# Mutating a nanobody against thioredoxin domain-containing protein 17

The target was thioredoxin domain-containing protein 17 from a mollusc.

Target sequence: MLTLLQVEISFELTMVIELHVEGYEAYKKAEKENEDKKVFVLFCGSKDSSGKSWCPDCVAAEPVVLKNLAHLPEDAVFIHCNVGDRPFWKDQKNLFRTDLSLKLKAVPTLMCVGKPQKLVEEQLMEDDLIQMMFSDD

Starting nanobody, numbered sequentially rather than by an antibody scheme: QVQLVESGGGLVQAGGSLRLSCTASGRLDDEYNHAWFRQAPGKEREFLATVRWEDGRPYYMDSVKGRFTISRDKGKNTVYLQMDSLKPEDTAVYYCTASFKGETLIVYWGQGTQVTVSS

The two are predicted to dock like this:
């Protein structure tokens, strides 16, 4: 017979791990600490004085990506990474753009660490494309 | 550039089966993943399943898991969707896709094939 306590413990073990990091160094640390797991990352412009990302496309995309986290593979890690303020991001020599494992060209960008495929900008408004990306092994 | 043509749609009774085919005009290889999507009138487009070209490994969304089977035949350059235990809510236009594994997602879409499930 299943007890109420056993049911509650079972549900708690299925939660997705979300990490929030700011800047390149914090991102690389989180990436390294989770290198043995399947990791998905949303890169966004950092918050400005309004309390929201300086990137309007990031503000629009974030809720769409977050509502689809239920479709992540079991034991996946999701990282929400703020890349920096607008002047930092616009500098074409910033490490998010030049790191050969990232090569970001736009924010927002969603990718699986270790795989080249990215969803960018308006693609992140499509629930079905996000779900397809989360299905990729 | 890849052109995809779906076939095998039609009218079927609830509880019945259909097999959809998606034939490509260009050569496919392990640089592509293949998926089926559908869109019912007035509803959002829905991702259903993928198959990995190189080894045939499938993935299914919960809405179709256990009822639909995606597969591919490298020799015929073809992707299949076997649909069993069909329900009226499966009525939709079904789209085959090929996704190139480059840095930016590029999806090639077929024109779609109509599936109608009557009660």
């Amino acid at each position: 017979m299943l007890t109420l306590l056993q049911v509650e413990i079972s549900f708690e073990l299925t939660m997705v791990i979300e990490l929030h990091v700011e800047g390149y160094e914090a991102y690389k640390k989180a990436e390294k600490e989770n290198e043995d797991k399947k990791v998905f990352v949303l890169f966004c412009g950092s918050k400005d004085s309004s309390g929201k990302s300086w990137c309007p496309d990031c503000v629009a995309a974030e809720p769409v990506v977050l509502k689809n986290l239920a479709h992540l593979p079991e034991d996946a890690v999701f990282i929400h990474c703020n890349v920096g303020d607008r002047p930092f991001w616009k500098d074409q020599k910033n490490l998010f753009r030049t790191d050969l494992s990232l090569k970001l060209k736009a924010v927002p960008t969603l990718m699986c660490v270790g795989k080249p495929q990215k969803l960018v900008e308006e693609q992140l408004m499509e629930d079905d494309l996000i779900q397809m990306m989360f299905s990729d092994d | 550039q890849v052109q995809l043509v779906e076939s095998g749609g039609g009218l079927v009774q609830a509880g019945g089966s259909l097999r959809l085919s998606c034939t490509a005009s260009g050569r496919l290889d392990d640089e592509y993943n293949h998926a089926w999507f559908r869109q019912a009138p007035g509803k959002e487009r829905e991702f259903l399943a993928t198959v990995r070209w190189e080894d045939g490994r499938p993935y299914y969304m919960d809405s179709v898991k256990g009822r639909f089977t995606i597969s591919r035949d490298k020799g015929k350059n073809t992707v299949y969707l076997q649909m069993d235990s069909l329900k009226p809510e499966d009525t939709a236009v079904y789209y085959c896709t090929a996704s190139f594994k480059g840095e930016t997602l590029i999806v090639y879409w077929g024109q779609g094939t109509q599936v109608t499930v009557s009660s």

All structures and outcomes described here were computed predictions, not measurements.

## CDR3 and its neighbours

The first step put valine in place of Thr50 in the binder's CDR2 loop and, in CDR3, valine in place of Gly102 and proline in place of Thr104. Engineered into the starting design, these mutations loosened predicted binding greatly. The old residues had only grazed the target, yet the variant had no reliable placement. Losing a flexible glycine and adding a rigid proline may have distorted CDR3. The starting nanobody remained the working design.

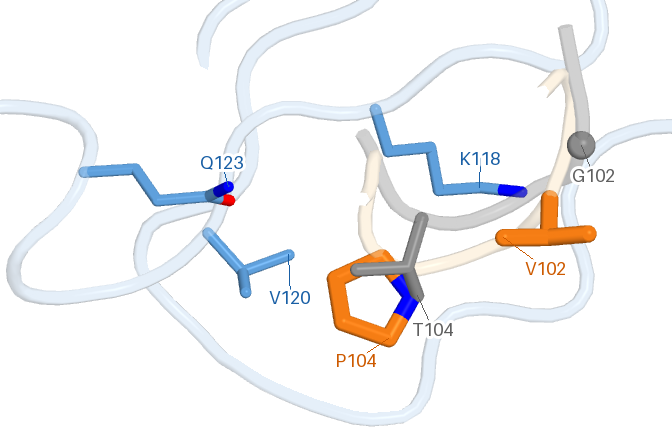
Valine in place of Gly102 and proline in place of Thr104, with old side chains gray, new ones orange and target Lys118, Val120 and Gln123 blue. These views use one predicted model apiece and draw its polar contacts as dashes; the text goes by what most predictions agree on, which may be fewer bonds.

With isoleucine in place of Leu28 in CDR1, and phenylalanine in place of Ser99 and methionine in place of Val107 in CDR3, predicted binding was stronger. Ser99 and Val107 had hardly reached target Met132. Both replacements rested against it, and Met107 also met target Leu129, so the larger side chains probably covered this hydrophobic patch better. Position 28 made no lasting contact either way. All three mutations entered the working design.

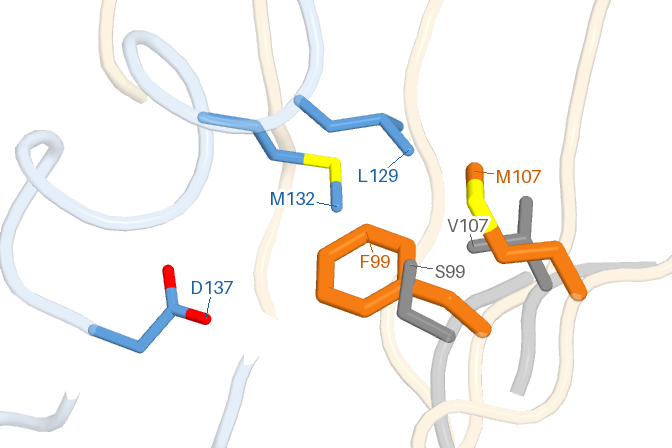
Methionine in place of Val107 and phenylalanine in place of Ser99, with target Leu129, Met132 and Asp137.

When introduced together, asparagine in place of Tyr59, glutamine in place of Lys101 and isoleucine in place of Met107 severely impaired modelled binding. Asn59, in CDR2, traded packing against target Ser135 for hydrogen bonds to its backbone and to target Asp137, while Gln101 bonded to target Gln117 and Asp136. However, Ile107 only skimmed the hydrophobic patch, and binder Glu103 lost its salt bridge and backbone hydrogen bond with target Lys118. The new bonds apparently could not repay these losses.

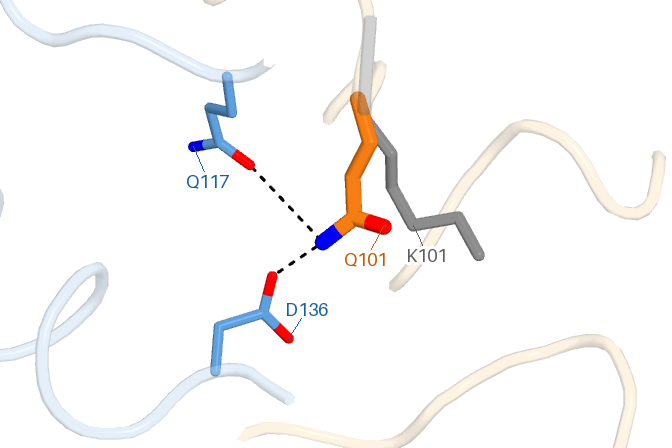
Glutamine in place of Lys101, with target Gln117 and Asp136.

The next step set threonine in place of Tyr59, tyrosine in place of Phe99 and tryptophan in place of Leu105 against the working design, which kept the predicted advantage. Thr59 added a hydrogen bond to the backbone of target Ser135, and Tyr99 and binder Asn33 bonded to target Asp136. Where leucine had touched lightly, Trp105 pressed against target Gln117, Leu119, Met132 and Met133. Binder Glu103 again lost its salt bridge to target Lys118, which may have offset the gains.

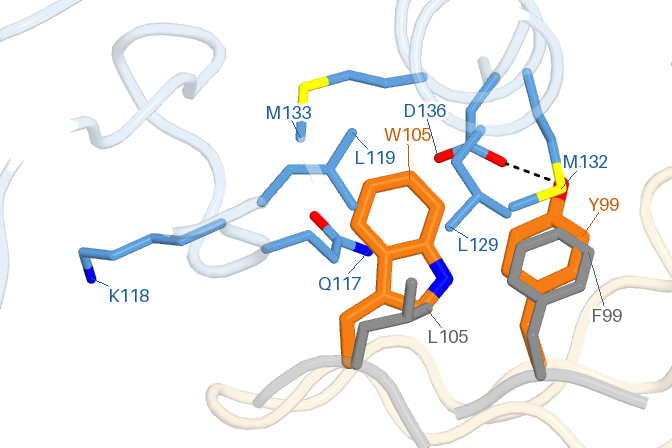
Tryptophan in place of Leu105 and tyrosine in place of Phe99, with target residues including Gln117, Leu119, Met132 and Asp136.

With lysine in place of Arg52 in CDR2, leucine in place of Gly102 and glycine in place of Leu105, computed engagement of the target waned sharply. No dependable complex emerged. The old contacts had all been light, but Leu105 lay by target Leu119, Leu129 and Met132, and glycine may have left that surface uncovered or slackened the loop.

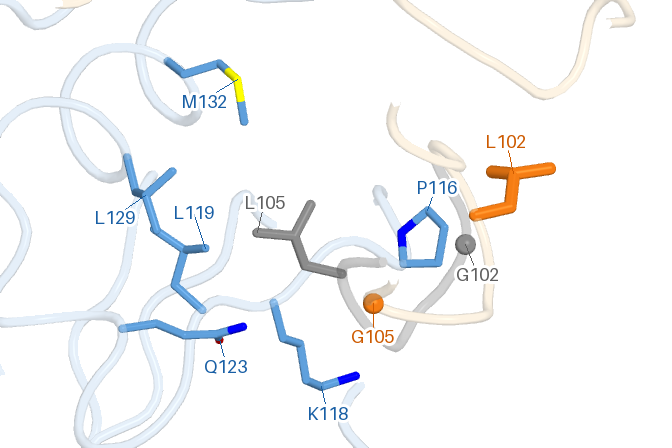
Glycine in place of Leu105 and leucine in place of Gly102, overlaid on the earlier pose with target Pro116, Leu119, Leu129 and Met132.

Versus the working design, a variant with threonine in place of Phe99, arginine in place of Lys101 and lysine in place of Met107 was predicted to bind far worse. Its position on the target was uncertain. Phe99 and Met107 had both covered target Met132, a nonpolar surface probably ill suited to a small polar residue and a charged one.

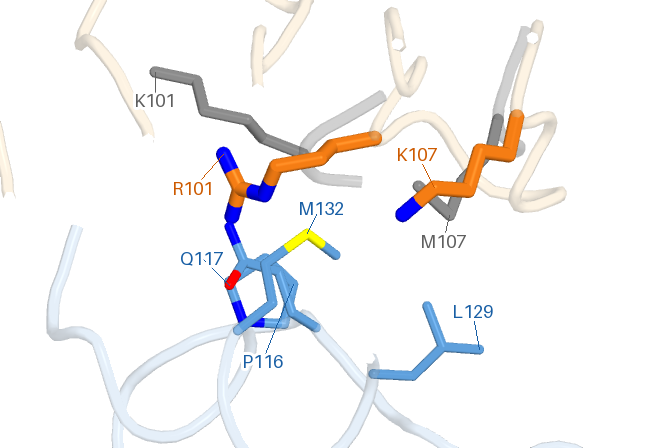
Lysine in place of Met107 and arginine in place of Lys101, overlaid on the earlier pose with target Pro116, Gln117, Leu129 and Met132.

## The target's lysines and acidic tail

Engineered into the working design, leucine in place of Ala35 in CDR1, isoleucine in place of Phe99 and phenylalanine in place of Glu103 greatly loosened predicted binding. No clear binding mode remained. Glu103 had formed salt bridges with target Lys103 and Lys118, which phenylalanine cannot do, and Leu35 may have crowded target Met132.

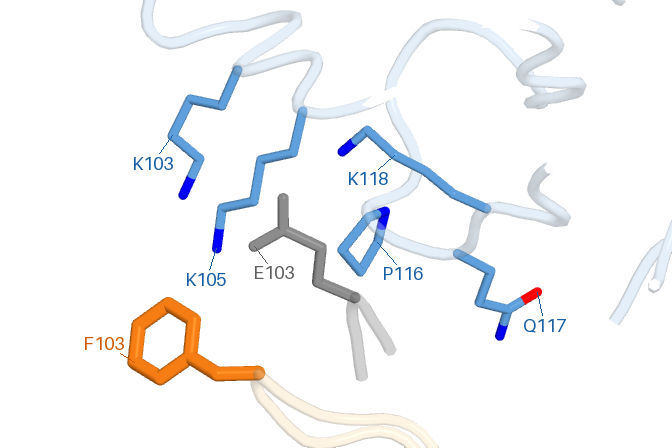
Phenylalanine in place of Glu103, overlaid on the earlier pose with target Lys103, Lys105 and Lys118.

After a step with arginine in place of Tyr59, aspartate in place of Lys101 and serine in place of Gly102, modelled binding was much weaker. Tyr59 had leaned on target Ser135, and the other two had brushed target Pro116 and Gln117. Without a trustworthy structure, the lost ring, the reversed charge and the lost glycine all remained possible causes.

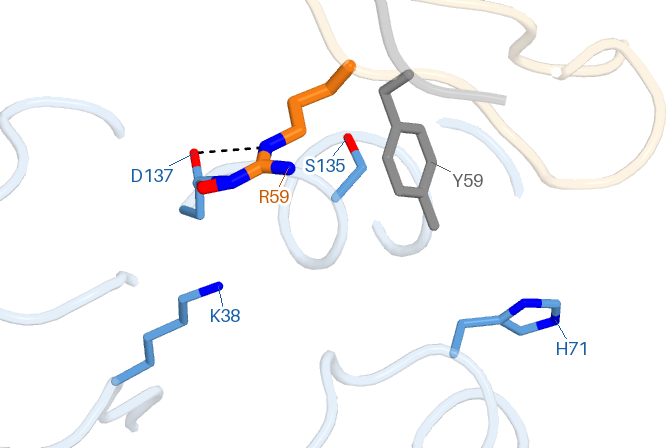
Arginine in place of Tyr59, with target Lys38, His71, Ser135 and Asp137.

When introduced into this binder, histidine in place of Thr50, valine in place of Glu103 and glutamine in place of Leu105 badly impaired predicted binding. The variant found no convincing fit. Valine could not keep the salt bridges to the target's lysines, glutamine probably suited the hydrophobic patch less than leucine, and histidine added bulk near target Ser135.

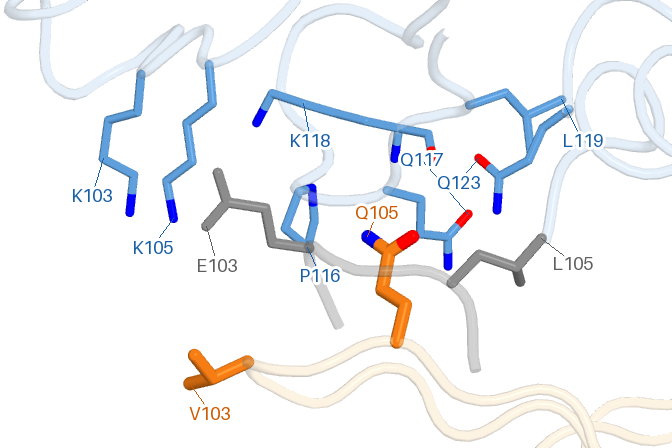
Glutamine in place of Leu105 and valine in place of Glu103, overlaid on the earlier pose with target Lys103, Lys118, Leu119 and Gln123.

Tryptophan in place of Asn33 in CDR1, histidine in place of Arg52 and glutamine in place of Glu103 left a large predicted advantage with the working design. The variant could not be placed reliably. Glutamine kept glutamate's shape but lacked its attraction to the target's lysines. Asn33 and Arg52 had only grazed target Asp137, though their replacements could also have contributed.

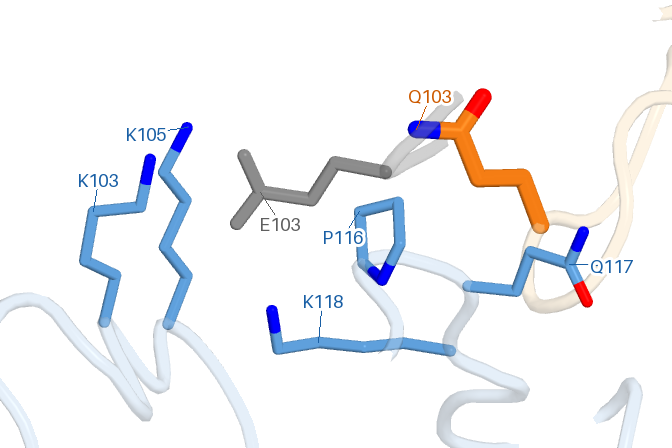
Glutamine in place of Glu103, overlaid on the earlier pose with target Lys103, Lys105 and Lys118.

With arginine in place of Asn33, glutamine in place of Tyr59 and valine in place of Met107, expected engagement waned steeply. No well-defined complex was obtained. Valine had scarcely reached target Met132 in the starting design, so restoring it probably gave up packing, as did removing the ring beside target Ser135.

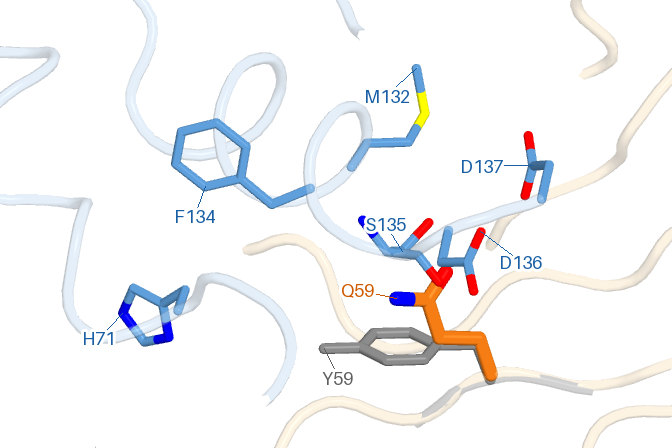
Glutamine in place of Tyr59, overlaid on the earlier pose with target residues including Ser135, Asp136 and Asp137.

## In and around CDR1 and CDR2

Versus the working design, a variant with proline in place of Glu31 and serine in place of His34 in CDR1, plus glutamate in place of Pro58 in CDR2, was predicted to bind far better. None of these positions held a steady target contact before or after, so the effect was presumably indirect, perhaps through loop shape.

Binder Tyr32 now lay against target Pro116 and Asp136 and hydrogen-bonded to the latter, while binder Phe99 left target Met132 for Pro116 and Gln117. Binder Met61 lost its packing with target His71, and binder Glu103 its backbone bond to target Lys118. All three mutations were carried into the working design.

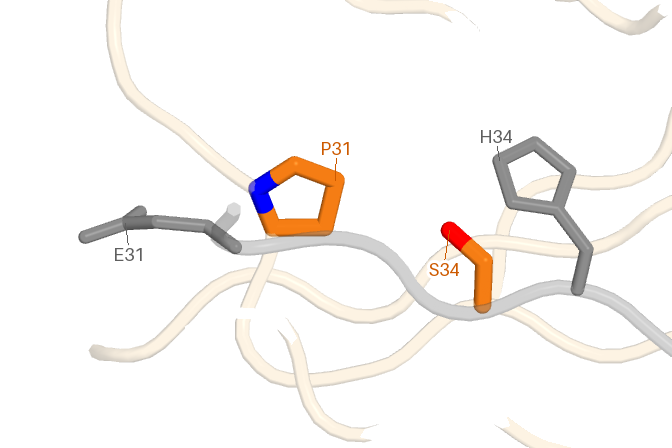
Proline in place of Glu31 and serine in place of His34, with no target residue near enough to draw.

Engineered into this new working design, tyrosine in place of Asn33, tryptophan in place of Tyr59 and glutamine in place of Glu103 greatly loosened computed binding. The complex became uncertain. Asn33 had by now been hydrogen-bonding to target Gln117, Tyr59 resting on target Ser135 and Glu103 pairing with target Lys103. Larger rings and a lost charge plausibly disturbed these contacts.

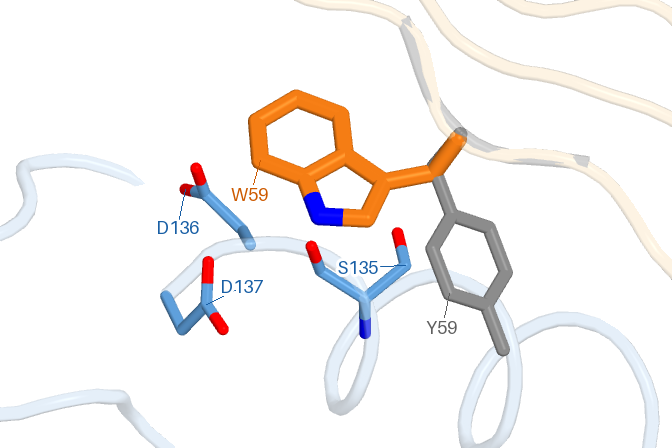
Tryptophan in place of Tyr59, overlaid on the earlier pose with target Ser135, Asp136 and Asp137.

With proline in place of Thr50, glutamate in place of Arg57 and glycine in place of Phe99, predicted binding was far weaker. No credible arrangement emerged. Arg57, in CDR2, had bonded to the backbone of target Ser135 and formed a salt bridge with target Asp137, which glutamate would probably repel. Glycine also removed the ring lying against target Pro116 and Gln117.

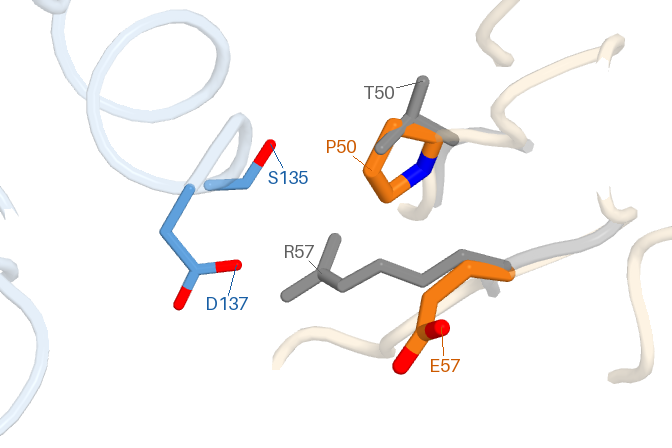
Glutamate in place of Arg57 and proline in place of Thr50, overlaid on the earlier pose with target Ser135 and Asp137.

When introduced together, tryptophan in place of Tyr32, valine in place of Asn33 and lysine in place of Met107 severely impaired modelled binding. The variant's placement was unresolved. Likely costs were the hydrogen bonds from Tyr32 to target Asp136 and from Asn33 to target Gln117, along with a charge brought to target Leu129 and Met132.

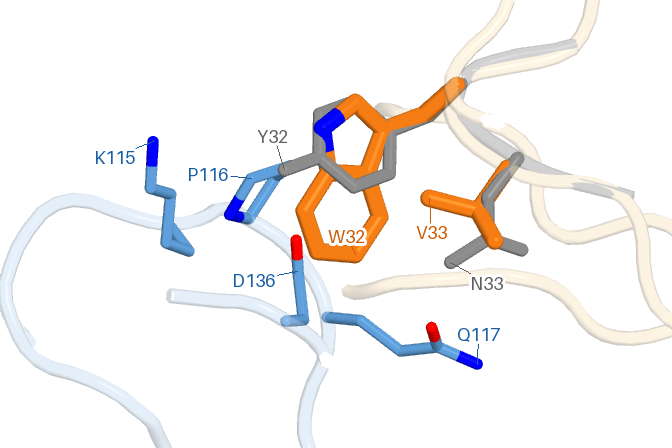
Tryptophan in place of Tyr32 and valine in place of Asn33, overlaid on the earlier pose with target Pro116, Gln117 and Asp136.

Histidine in place of Asn33, tyrosine in place of Thr50 and threonine in place of Arg57 were compared with the working design, which held a wide predicted advantage. The variant had no dependable structure with the target. Threonine could not reproduce the salt bridge to target Asp137, and the new rings may have crowded target Gln117 and Ser135.

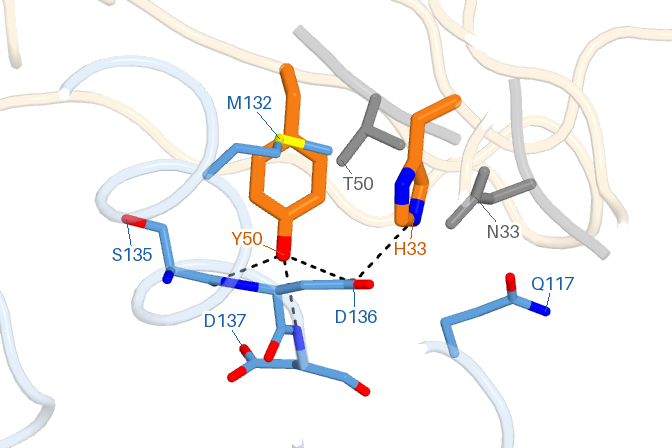
Tyrosine in place of Thr50 and histidine in place of Asn33, with target residues including Gln117, Met132 and Ser135.

With phenylalanine in place of Tyr32, aspartate in place of Tyr59 and phenylalanine in place of Leu105, predicted engagement waned greatly, and the binder sat differently. Phe32, lacking the hydroxyl suited to target Asp136, lay against target Asp128, Leu129 and Met132. Position 105 moved from target Lys118 and Val120 to Leu119 and Met132. Position 59 left target Ser135 and brought its new negative charge near target Asp127, probably an unfavorable pairing.

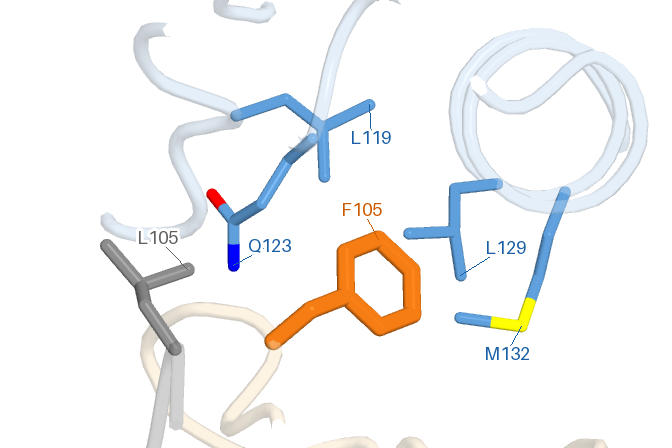
Phenylalanine in place of Leu105, with the old binder overlaid on the new pose beside target Leu119, Gln123, Leu129 and Met132.

Versus the working design, a variant with aspartate in place of Asn33, asparagine in place of Arg52 and leucine in place of Phe99 was expected to bind far worse. It had no clear binding mode. Arg52, although near the like charge of target Lys115, had paired with target Asp136. Removing that charge while adding an acid probably disfavored the target's acidic tail, and leucine may have covered target Pro116 less well.

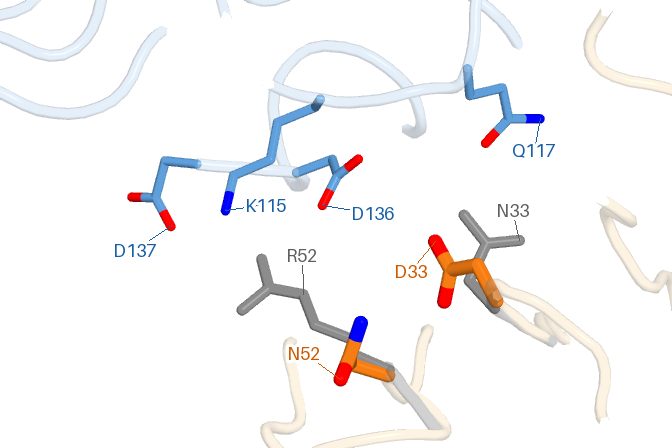
Asparagine in place of Arg52 and aspartate in place of Asn33, overlaid on the earlier pose with target Lys115, Gln117, Asp136 and Asp137.

## The whole interface

The best design came from the twelfth step and was predicted to bind far better than the start, with a confidently modelled interface. It carried Ile28, Pro31, Ser34, Glu58, Phe99 and Met107.

Final nanobody: QVQLVESGGGLVQAGGSLRLSCTASGRIDDPYNSAWFRQAPGKEREFLATVRWEDGREYYMDSVKGRFTISRDKGKNTVYLQMDSLKPEDTAVYYCTAFFKGETLIMYWGQGTQVTVSS

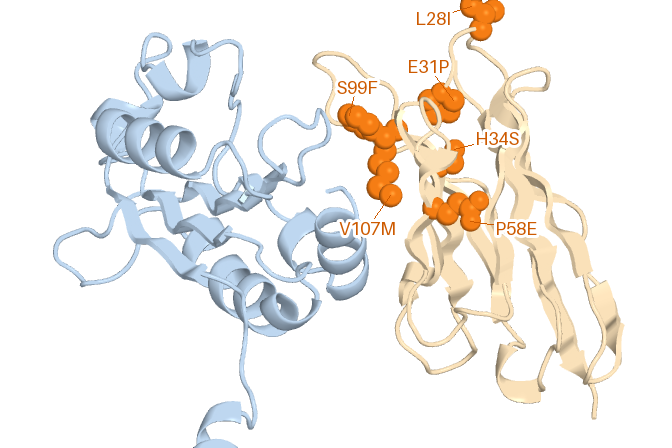
The final complex, with the target pale blue, the binder pale orange and side chains that differ from the start as orange spheres.

The predictions favored hydrophobic cover over the target helix bearing Leu129 and Met132, supplied by binder Met107 and the unmutated framework residues Phe37, Phe47 and Trp109. On the neighbouring target loop, they favored aromatic binder residues, Tyr32 and Phe99, against target Pro116, a small polar Asn33 bonding to target Gln117, and an aliphatic Leu105 against target Lys118 and Val120.

Around this core, they favored complementary charges: binder Glu103 with target Lys103, binder Arg45 with target Glu126 and Asp128, and binder Arg52 and Arg57 with target Asp136 and Asp137, respectively. Binder Tyr59 supplied a ring against target Ser135.

Because mutations always came in groups, no single one could be credited or blamed. Still, the predictions disfavored variants that neutralized binder Glu103, removed the arginines facing the acidic tail, replaced Tyr59 or Gly102, or put a charged or β-branched residue at position 107. They did not reward extra hydrogen bonds or bulk for their own sake, and their largest gain came from loop positions that made no steady contact with the target.